Student: The target is the NinB protein from Rhodanobacteraceae: MTQTFTLNAGGVERADVMASAVRFIAGLPGSKSWKVEIKESRKGRTLDQNAALWAVAYPPLREATGHSVEDLHEYFCGEYFGWTEYEVMGNPRSRPIRTTTTGEDGKRDLIDARTFSDFYATVQRIAAGMGVIIPDPDPFHGDAGRWAA

The starting minibinder is: SIAERIAREIRRIVRNRPRLRRKSERMLAAHGGDARRINKYAYAPLIHRMERDGIDPRYIRRLRRLLRRM

The two are predicted to dock like this:
């Protein structure tokens, strides 16, 4: 089991979380070997980037094809992450293994920014095959997307 | 035409599946009610949804074969 502490930028509770992480590490049994891993937290950036799917990428596809943005998202997640099979009342069904924001266990789990960039490029490539040109994402699309949302 | 045949086959296959039927109808409406205007690659999300919803794989394979000939 892995314990995680998140030190949010500018968070009023950052110092308290830091103190909790230090106490946890200090309390680890000396009879075992432990690895401490530190990663940059990118959840806020991938959330802003993910909004570009709904504001920039999917609307032109919906207009050209008649598919709902929800069906498009499901399709792209399945094509990118893979499909899994299950049964409902004896009938075979499939769904994406995960989405950009929901992990395999069904809980919130945002993909990182590098994975998102690759996902977005995949959407652009498939849309081009449908005759639809989707512009590249940029930092200022998030501001426009906030207005549209 | 092959385009019109594909549209008829999908309509027949999903006639007892109201959600899938409505999705196919919205797709046709986005193309002005004219199946000949539907880009063959635009069918992929609908066909994957049909497959996800448990449509017989033999029908799915037949539809994909027809689409390759468009």

Tutor: Every structure and binding outcome here is computed, not measured.

Student: Does the binder with A30→D and E51→S hold the target more tightly or more loosely than the starting design?

Tutor: Far more loosely, by prediction. Binder A30, in helix 2, rests on target T65, while E51, in helix 3, only grazes target S94. The candidate has no reliable pose, and neither mutation can be blamed alone.

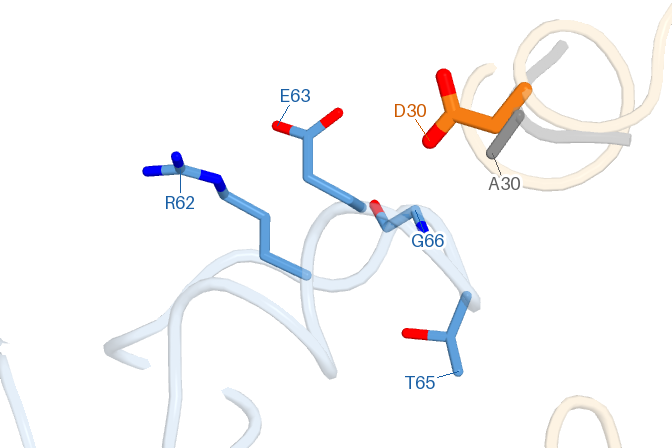
A30→D is overlaid on the earlier pose near target E63, T65 and G66, with the old side chain gray, the new one orange and target residues blue. Each close-up shows one of several predicted models, with close polar atoms joined by dashes; the text follows the consensus of the predictions, so the two can differ.

Student: Is H48→R favourable for binding?

Tutor: No, it is predicted to be strongly unfavourable. H48, in binder helix 3, lies against target Y75 and W83 and hydrogen-bonds to E79. Arginine yields no dependable pose, perhaps because a compact ring suits those aromatic neighbours better.

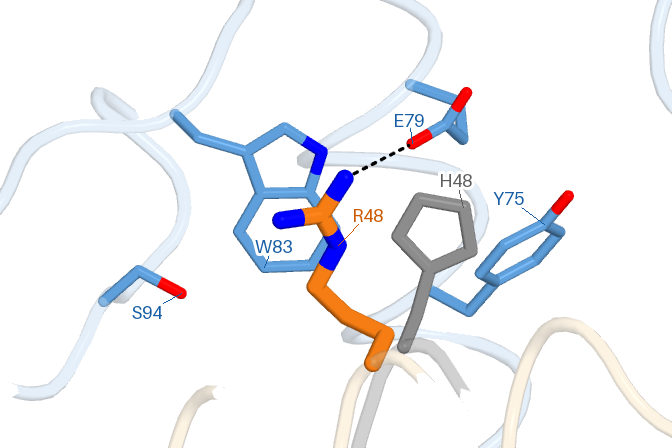
H48→R is shown with target Y75, E79, W83 and S94.

Student: What does A30→R do to affinity?

Tutor: It sharply reduces predicted affinity. Alanine's methyl group sits against target T65, where a long, charged chain may be harder to accommodate, but there is no trustworthy pose to check.

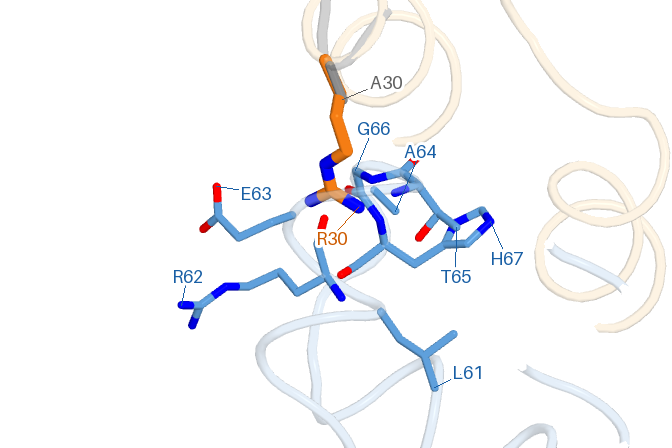
A30→R is overlaid on the earlier pose near target E63, T65 and G66.

Student: Is the A42→S candidate tighter or looser?

Tutor: Tighter in the prediction, so it becomes the parent. Both residues, in binder helix 3, touch target T65 and make a backbone hydrogen bond to H67. Binder Y41 loses contact with target M130, and binder R52 with target R95, so the contacts don't explain the gain.

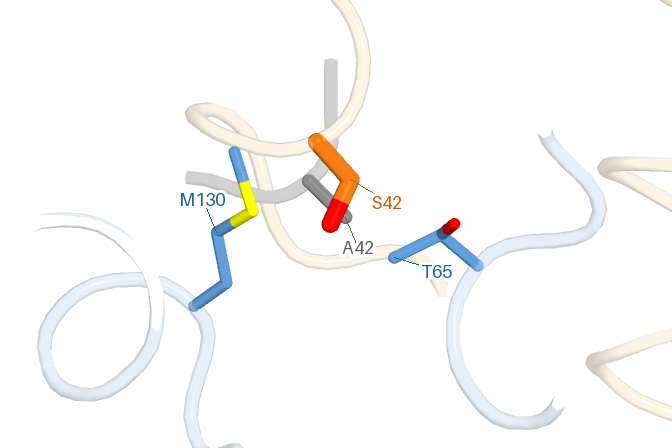
A42→S is shown with target T65 and M130.

Student: Is P45→V a favourable change?

Tutor: Yes, the predicted gain is large, and it carries forward. Valine keeps proline's contacts with target H67 and Y75 and trades M130 for D71. Binder A30 gains packing against target T65, and binder Y41 against target I126 and M130. Replacing proline restores a backbone NH, which may let helix 3 settle better.

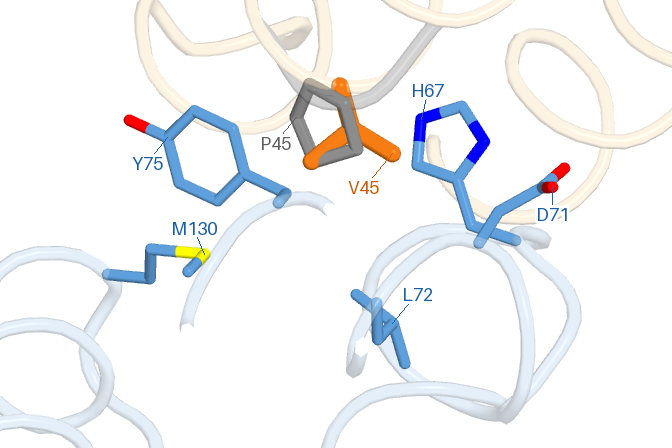
P45→V is shown with target H67, D71, Y75 and M130.

Student: How does S42→M affect affinity?

Tutor: Predicted affinity falls steeply. Serine fits against target T65, with its backbone hydrogen bond to H67. Methionine gives no credible pose, suggesting little spare room.

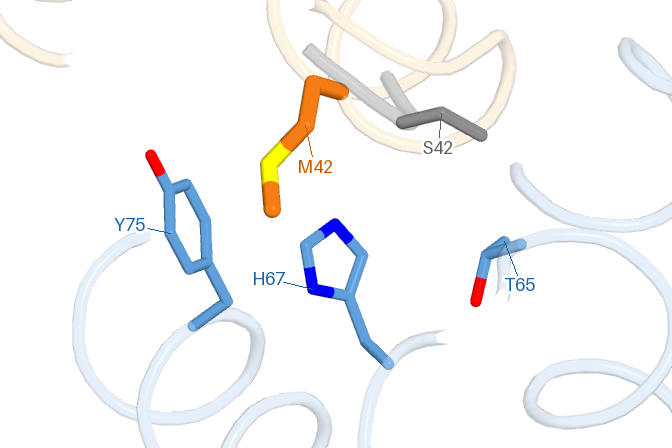
S42→M is shown with target T65, H67 and Y75.

Student: And is S42→F tighter or looser than the parent?

Tutor: Much looser, as modelled, again without a reliable pose. Alanine and serine both fit beside target T65 and H67, so bulk is the likely problem.

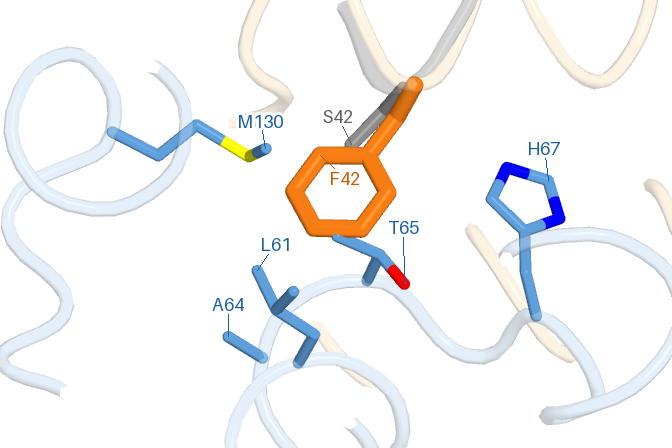
S42→F is overlaid on the earlier pose near target T65, H67 and M130.

Student: Does L46→K favour binding?

Tutor: No, it is computed to be very unfavourable. L46, in binder helix 3, only brushes target H67, and the candidate has no convincing pose. So slight a contact doesn't explain the loss; leucine may instead support the binder's own fold.

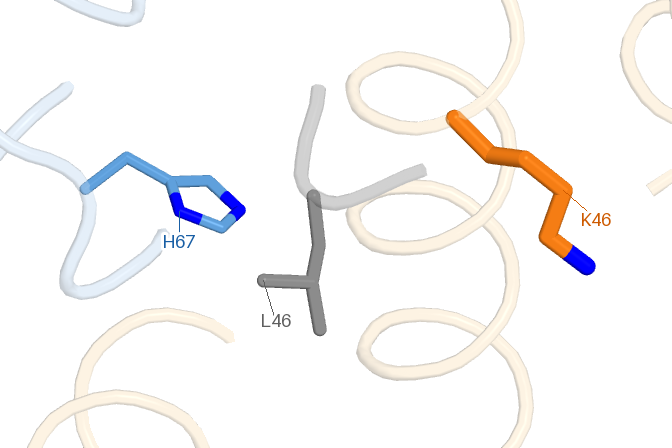
L46→K is overlaid on the earlier pose near target H67.

Student: What does E51→R do to affinity?

Tutor: It leaves predicted affinity about the same, so the parent stays. Glutamate skims target R93 and S94, whereas arginine lies against S94 and forms a salt bridge with E85. Binder H48 also gains a hydrogen bond to target E79. These polar contacts may only repay the cost of displacing water.

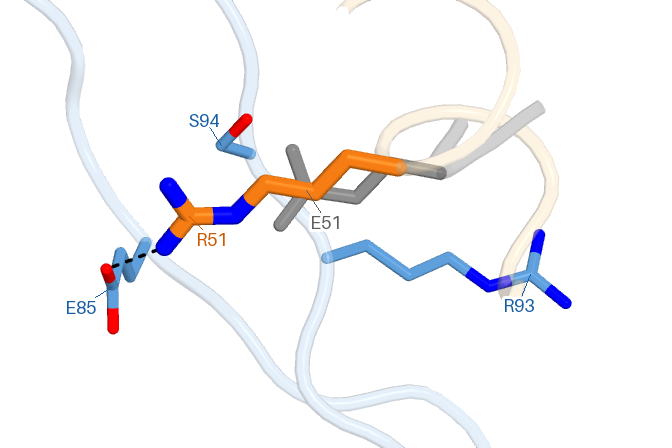
E51→R is shown with target E85, R93 and S94.

Student: Does R52→W make a tighter or a looser binder?

Tutor: A looser one, by prediction. R52, in binder helix 3, forms a salt bridge with target E74 and hydrogen-bonds to Y86. Tryptophan keeps the backbone hydrogen bond to target R93 and leans on S94 and R95, which apparently cannot replace those two polar links.

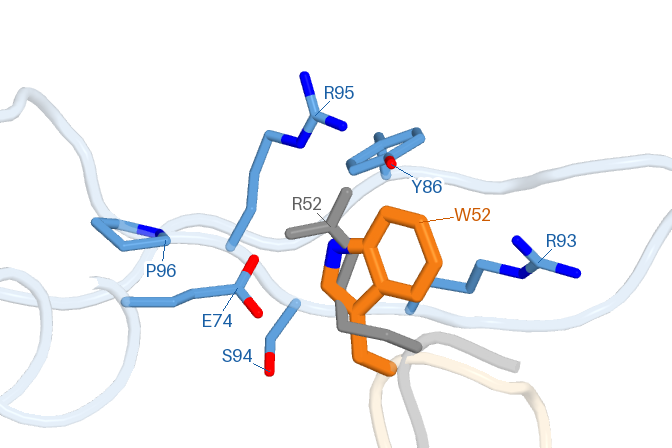
R52→W is shown with target E74, Y86, R93, S94 and R95.

Student: Is R26→P favourable?

Tutor: No, the predicted loss is large. R26, in binder helix 2, scarcely reaches target T65 and G66. Proline contacts G66, and binder H48 gains a hydrogen bond to target E74, but binder H31 loses its packing on target T65. Proline plausibly distorts the helix.

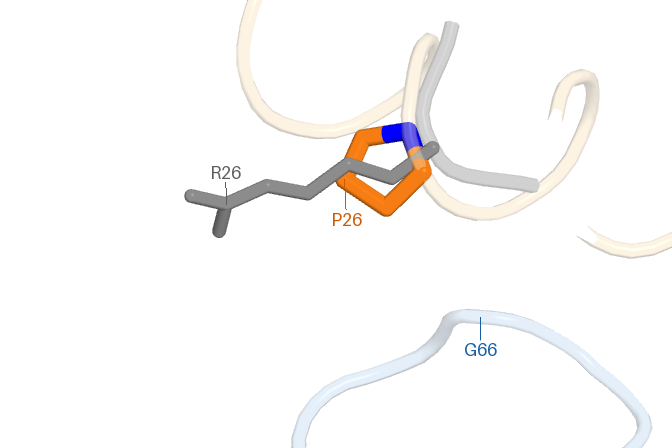
R26→P is shown with target G66.

Student: What do L46→R and R49→G together do to affinity?

Tutor: They greatly reduce computed affinity, leaving no dependable pose. Glycine removes helix 3's salt bridges from position 49 to target D71 and E74, while arginine replaces a leucine that hardly meets target H67. Either mutation could contribute.

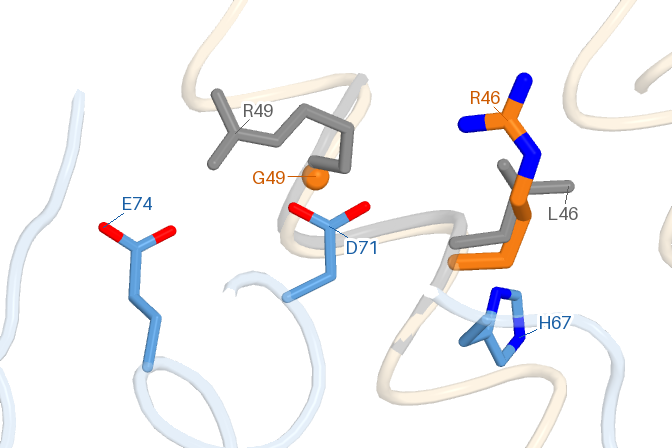
L46→R and R49→G are overlaid on the earlier pose near target H67, D71 and E74.

Student: With K23→R and R49→H, is binding tighter or looser?

Tutor: Far looser, as modelled. Binder position 23, in helix 2, keeps its salt bridge to target D71. H49 touches and hydrogen-bonds to D71 but lacks arginine's salt bridges to it and E74. Binder R52 gains a bridge to target D71 and loses its bond to Y86. Lost charge at 49 is a plausible cause, though it isn't isolated.

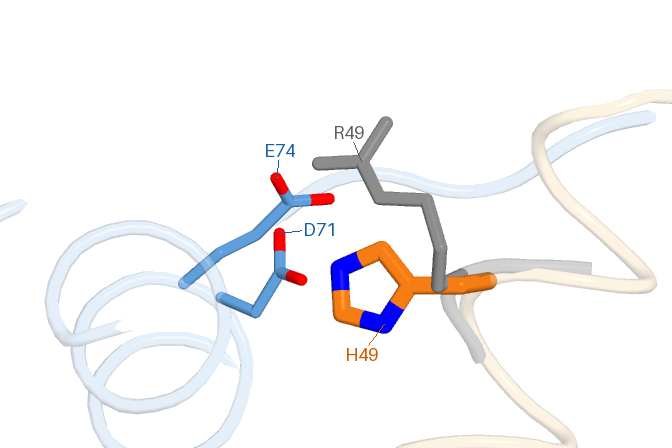
R49→H is shown with target D71 and E74.

Student: Is D53→A a favourable change?

Tutor: It is predicted to be neutral and isn't kept. Both side chains only graze target R93, so little changes at the interface.

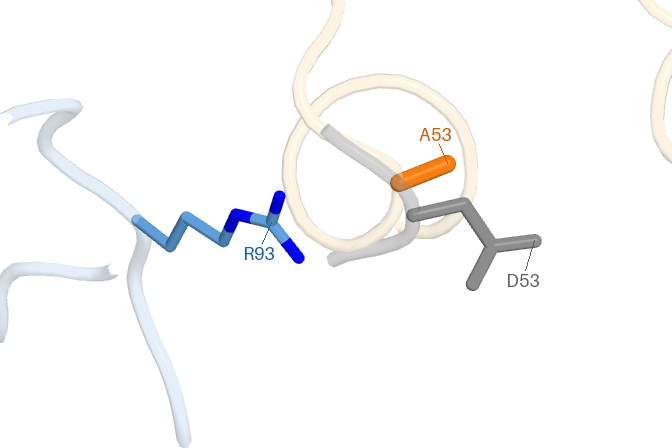
D53→A is shown with target R93.

Student: How do R26→I and Y41→F affect affinity?

Tutor: They raise predicted affinity, and both join the parent. I26 settles against target G66. Y41, in binder helix 3, touches target I126 and M130; phenylalanine keeps those and adds T65, L72, Y75 and F76. Binder H48 also gains a hydrogen bond to target E74. Dropping the hydroxyl may let the ring sink into this largely hydrophobic patch, though the credit belongs to the pair.

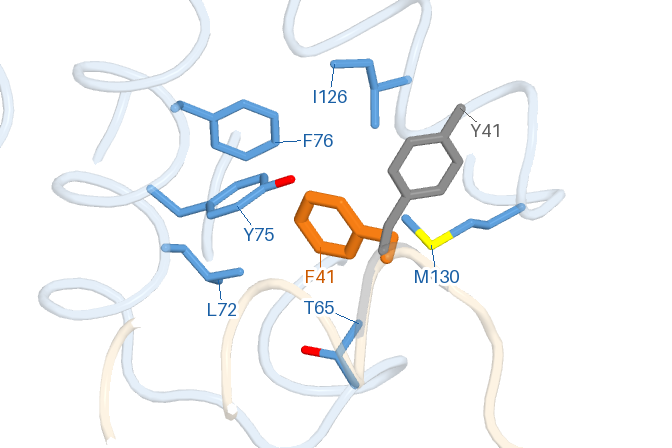
Y41→F is shown with target T65, L72, Y75, F76, I126 and M130.

Student: Is E51→I tighter or looser than this new parent?

Tutor: Neither; predicted affinity roughly matches, so glutamate stays. Isoleucine retains the packing against target R93 but loses a hydrogen bond to S94. Binder H48 exchanges its contacts with target E74 for packing on Y75.

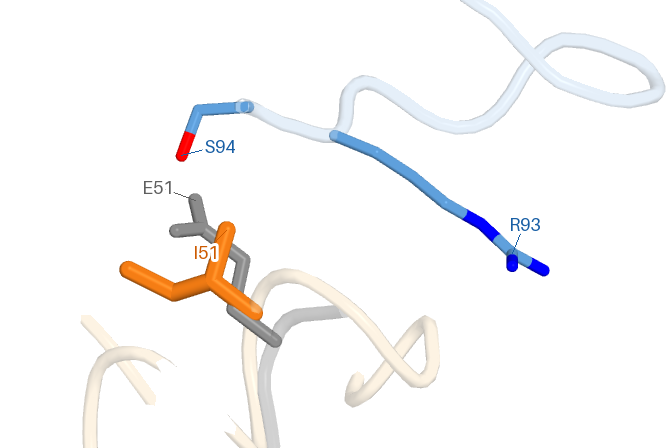
E51→I is shown with target R93 and S94.

Student: Are A30→R and R49→D favourable together?

Tutor: No, they are predicted to be unfavourable. Here R30 does fit, keeping target T65 and adding G66 and a salt bridge to E63. D49, however, replaces a salt bridge to target D71 with a nearby like charge, and binder R52 gains a bridge to D71 while losing target Y86. Repulsion is a likely cost, but A30→R also hurts on its own in the starting design.

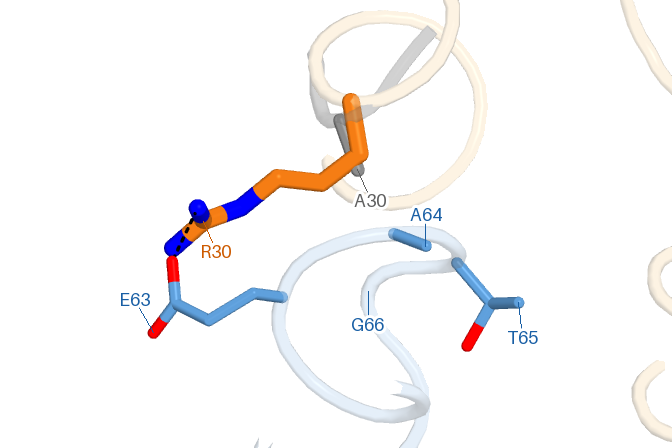
A30→R is shown with target E63, T65 and G66.

Student: What do L46→F and E51→K do to affinity?

Tutor: They leave modelled affinity about level, and neither is kept. Phenylalanine meets target H67 more fully than leucine. Lysine lies along target R93 and S94, swapping the S94 hydrogen bond for a salt bridge to E85, while binder R52 loses its bond to target Y86. Gains and losses may cancel.

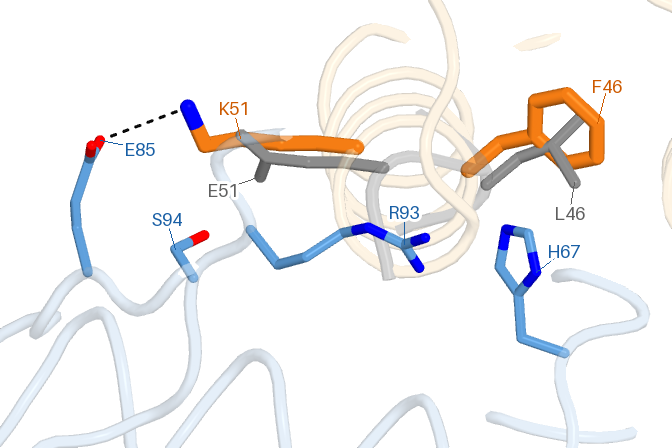
L46→F and E51→K are shown with target H67, E85, R93 and S94.

Student: Which design is best overall?

Tutor: The one carrying R26→I, Y41→F, A42→S and P45→V, with a confidently modelled interface and far better predicted binding than the start: SIAERIAREIRRIVRNRPRLRRKSEIMLAAHGGDARRINKFSYAVLIHRMERDGIDPRYIRRLRRLLRRM

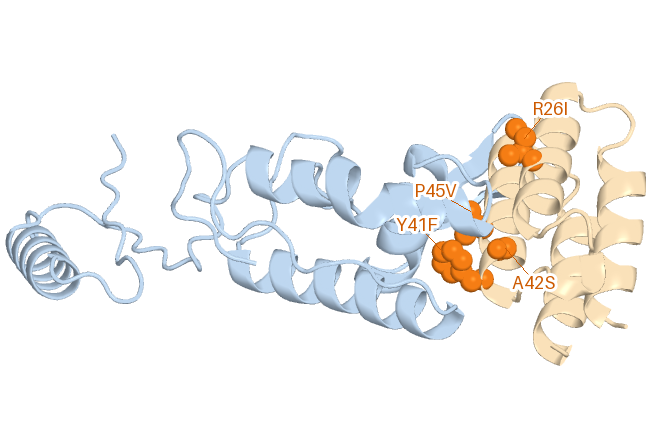
The final complex shows the target in pale blue and the binder in pale orange, with side chains that differ from the start as orange spheres.

Student: What does this target want from a binder?

Tutor: The predictions favour hydrophobic packing beside positive charge along binder helix 3. F41 sits among target L72, Y75, F76, I126 and M130, and binder V45 against target H67, D71 and Y75. Binder position 42 should be small, preferably serine, and histidine beats arginine at 48, beside target W83. Binder R49 and R52 pair with target D71 and E74. From helix 2, K23 also reaches target D71, while binder I26 and A30 cover target G66 and T65.

In the binder, they disfavour proline at 26 or 45, bulk at 42, charge at 30 and positive charge at 46. Every candidate lacking arginine at 49 or 52 also fares worse, though 49 never changes alone. Positions 51 and 53 look tolerant, and an extra salt bridge from 51 brings no predicted gain.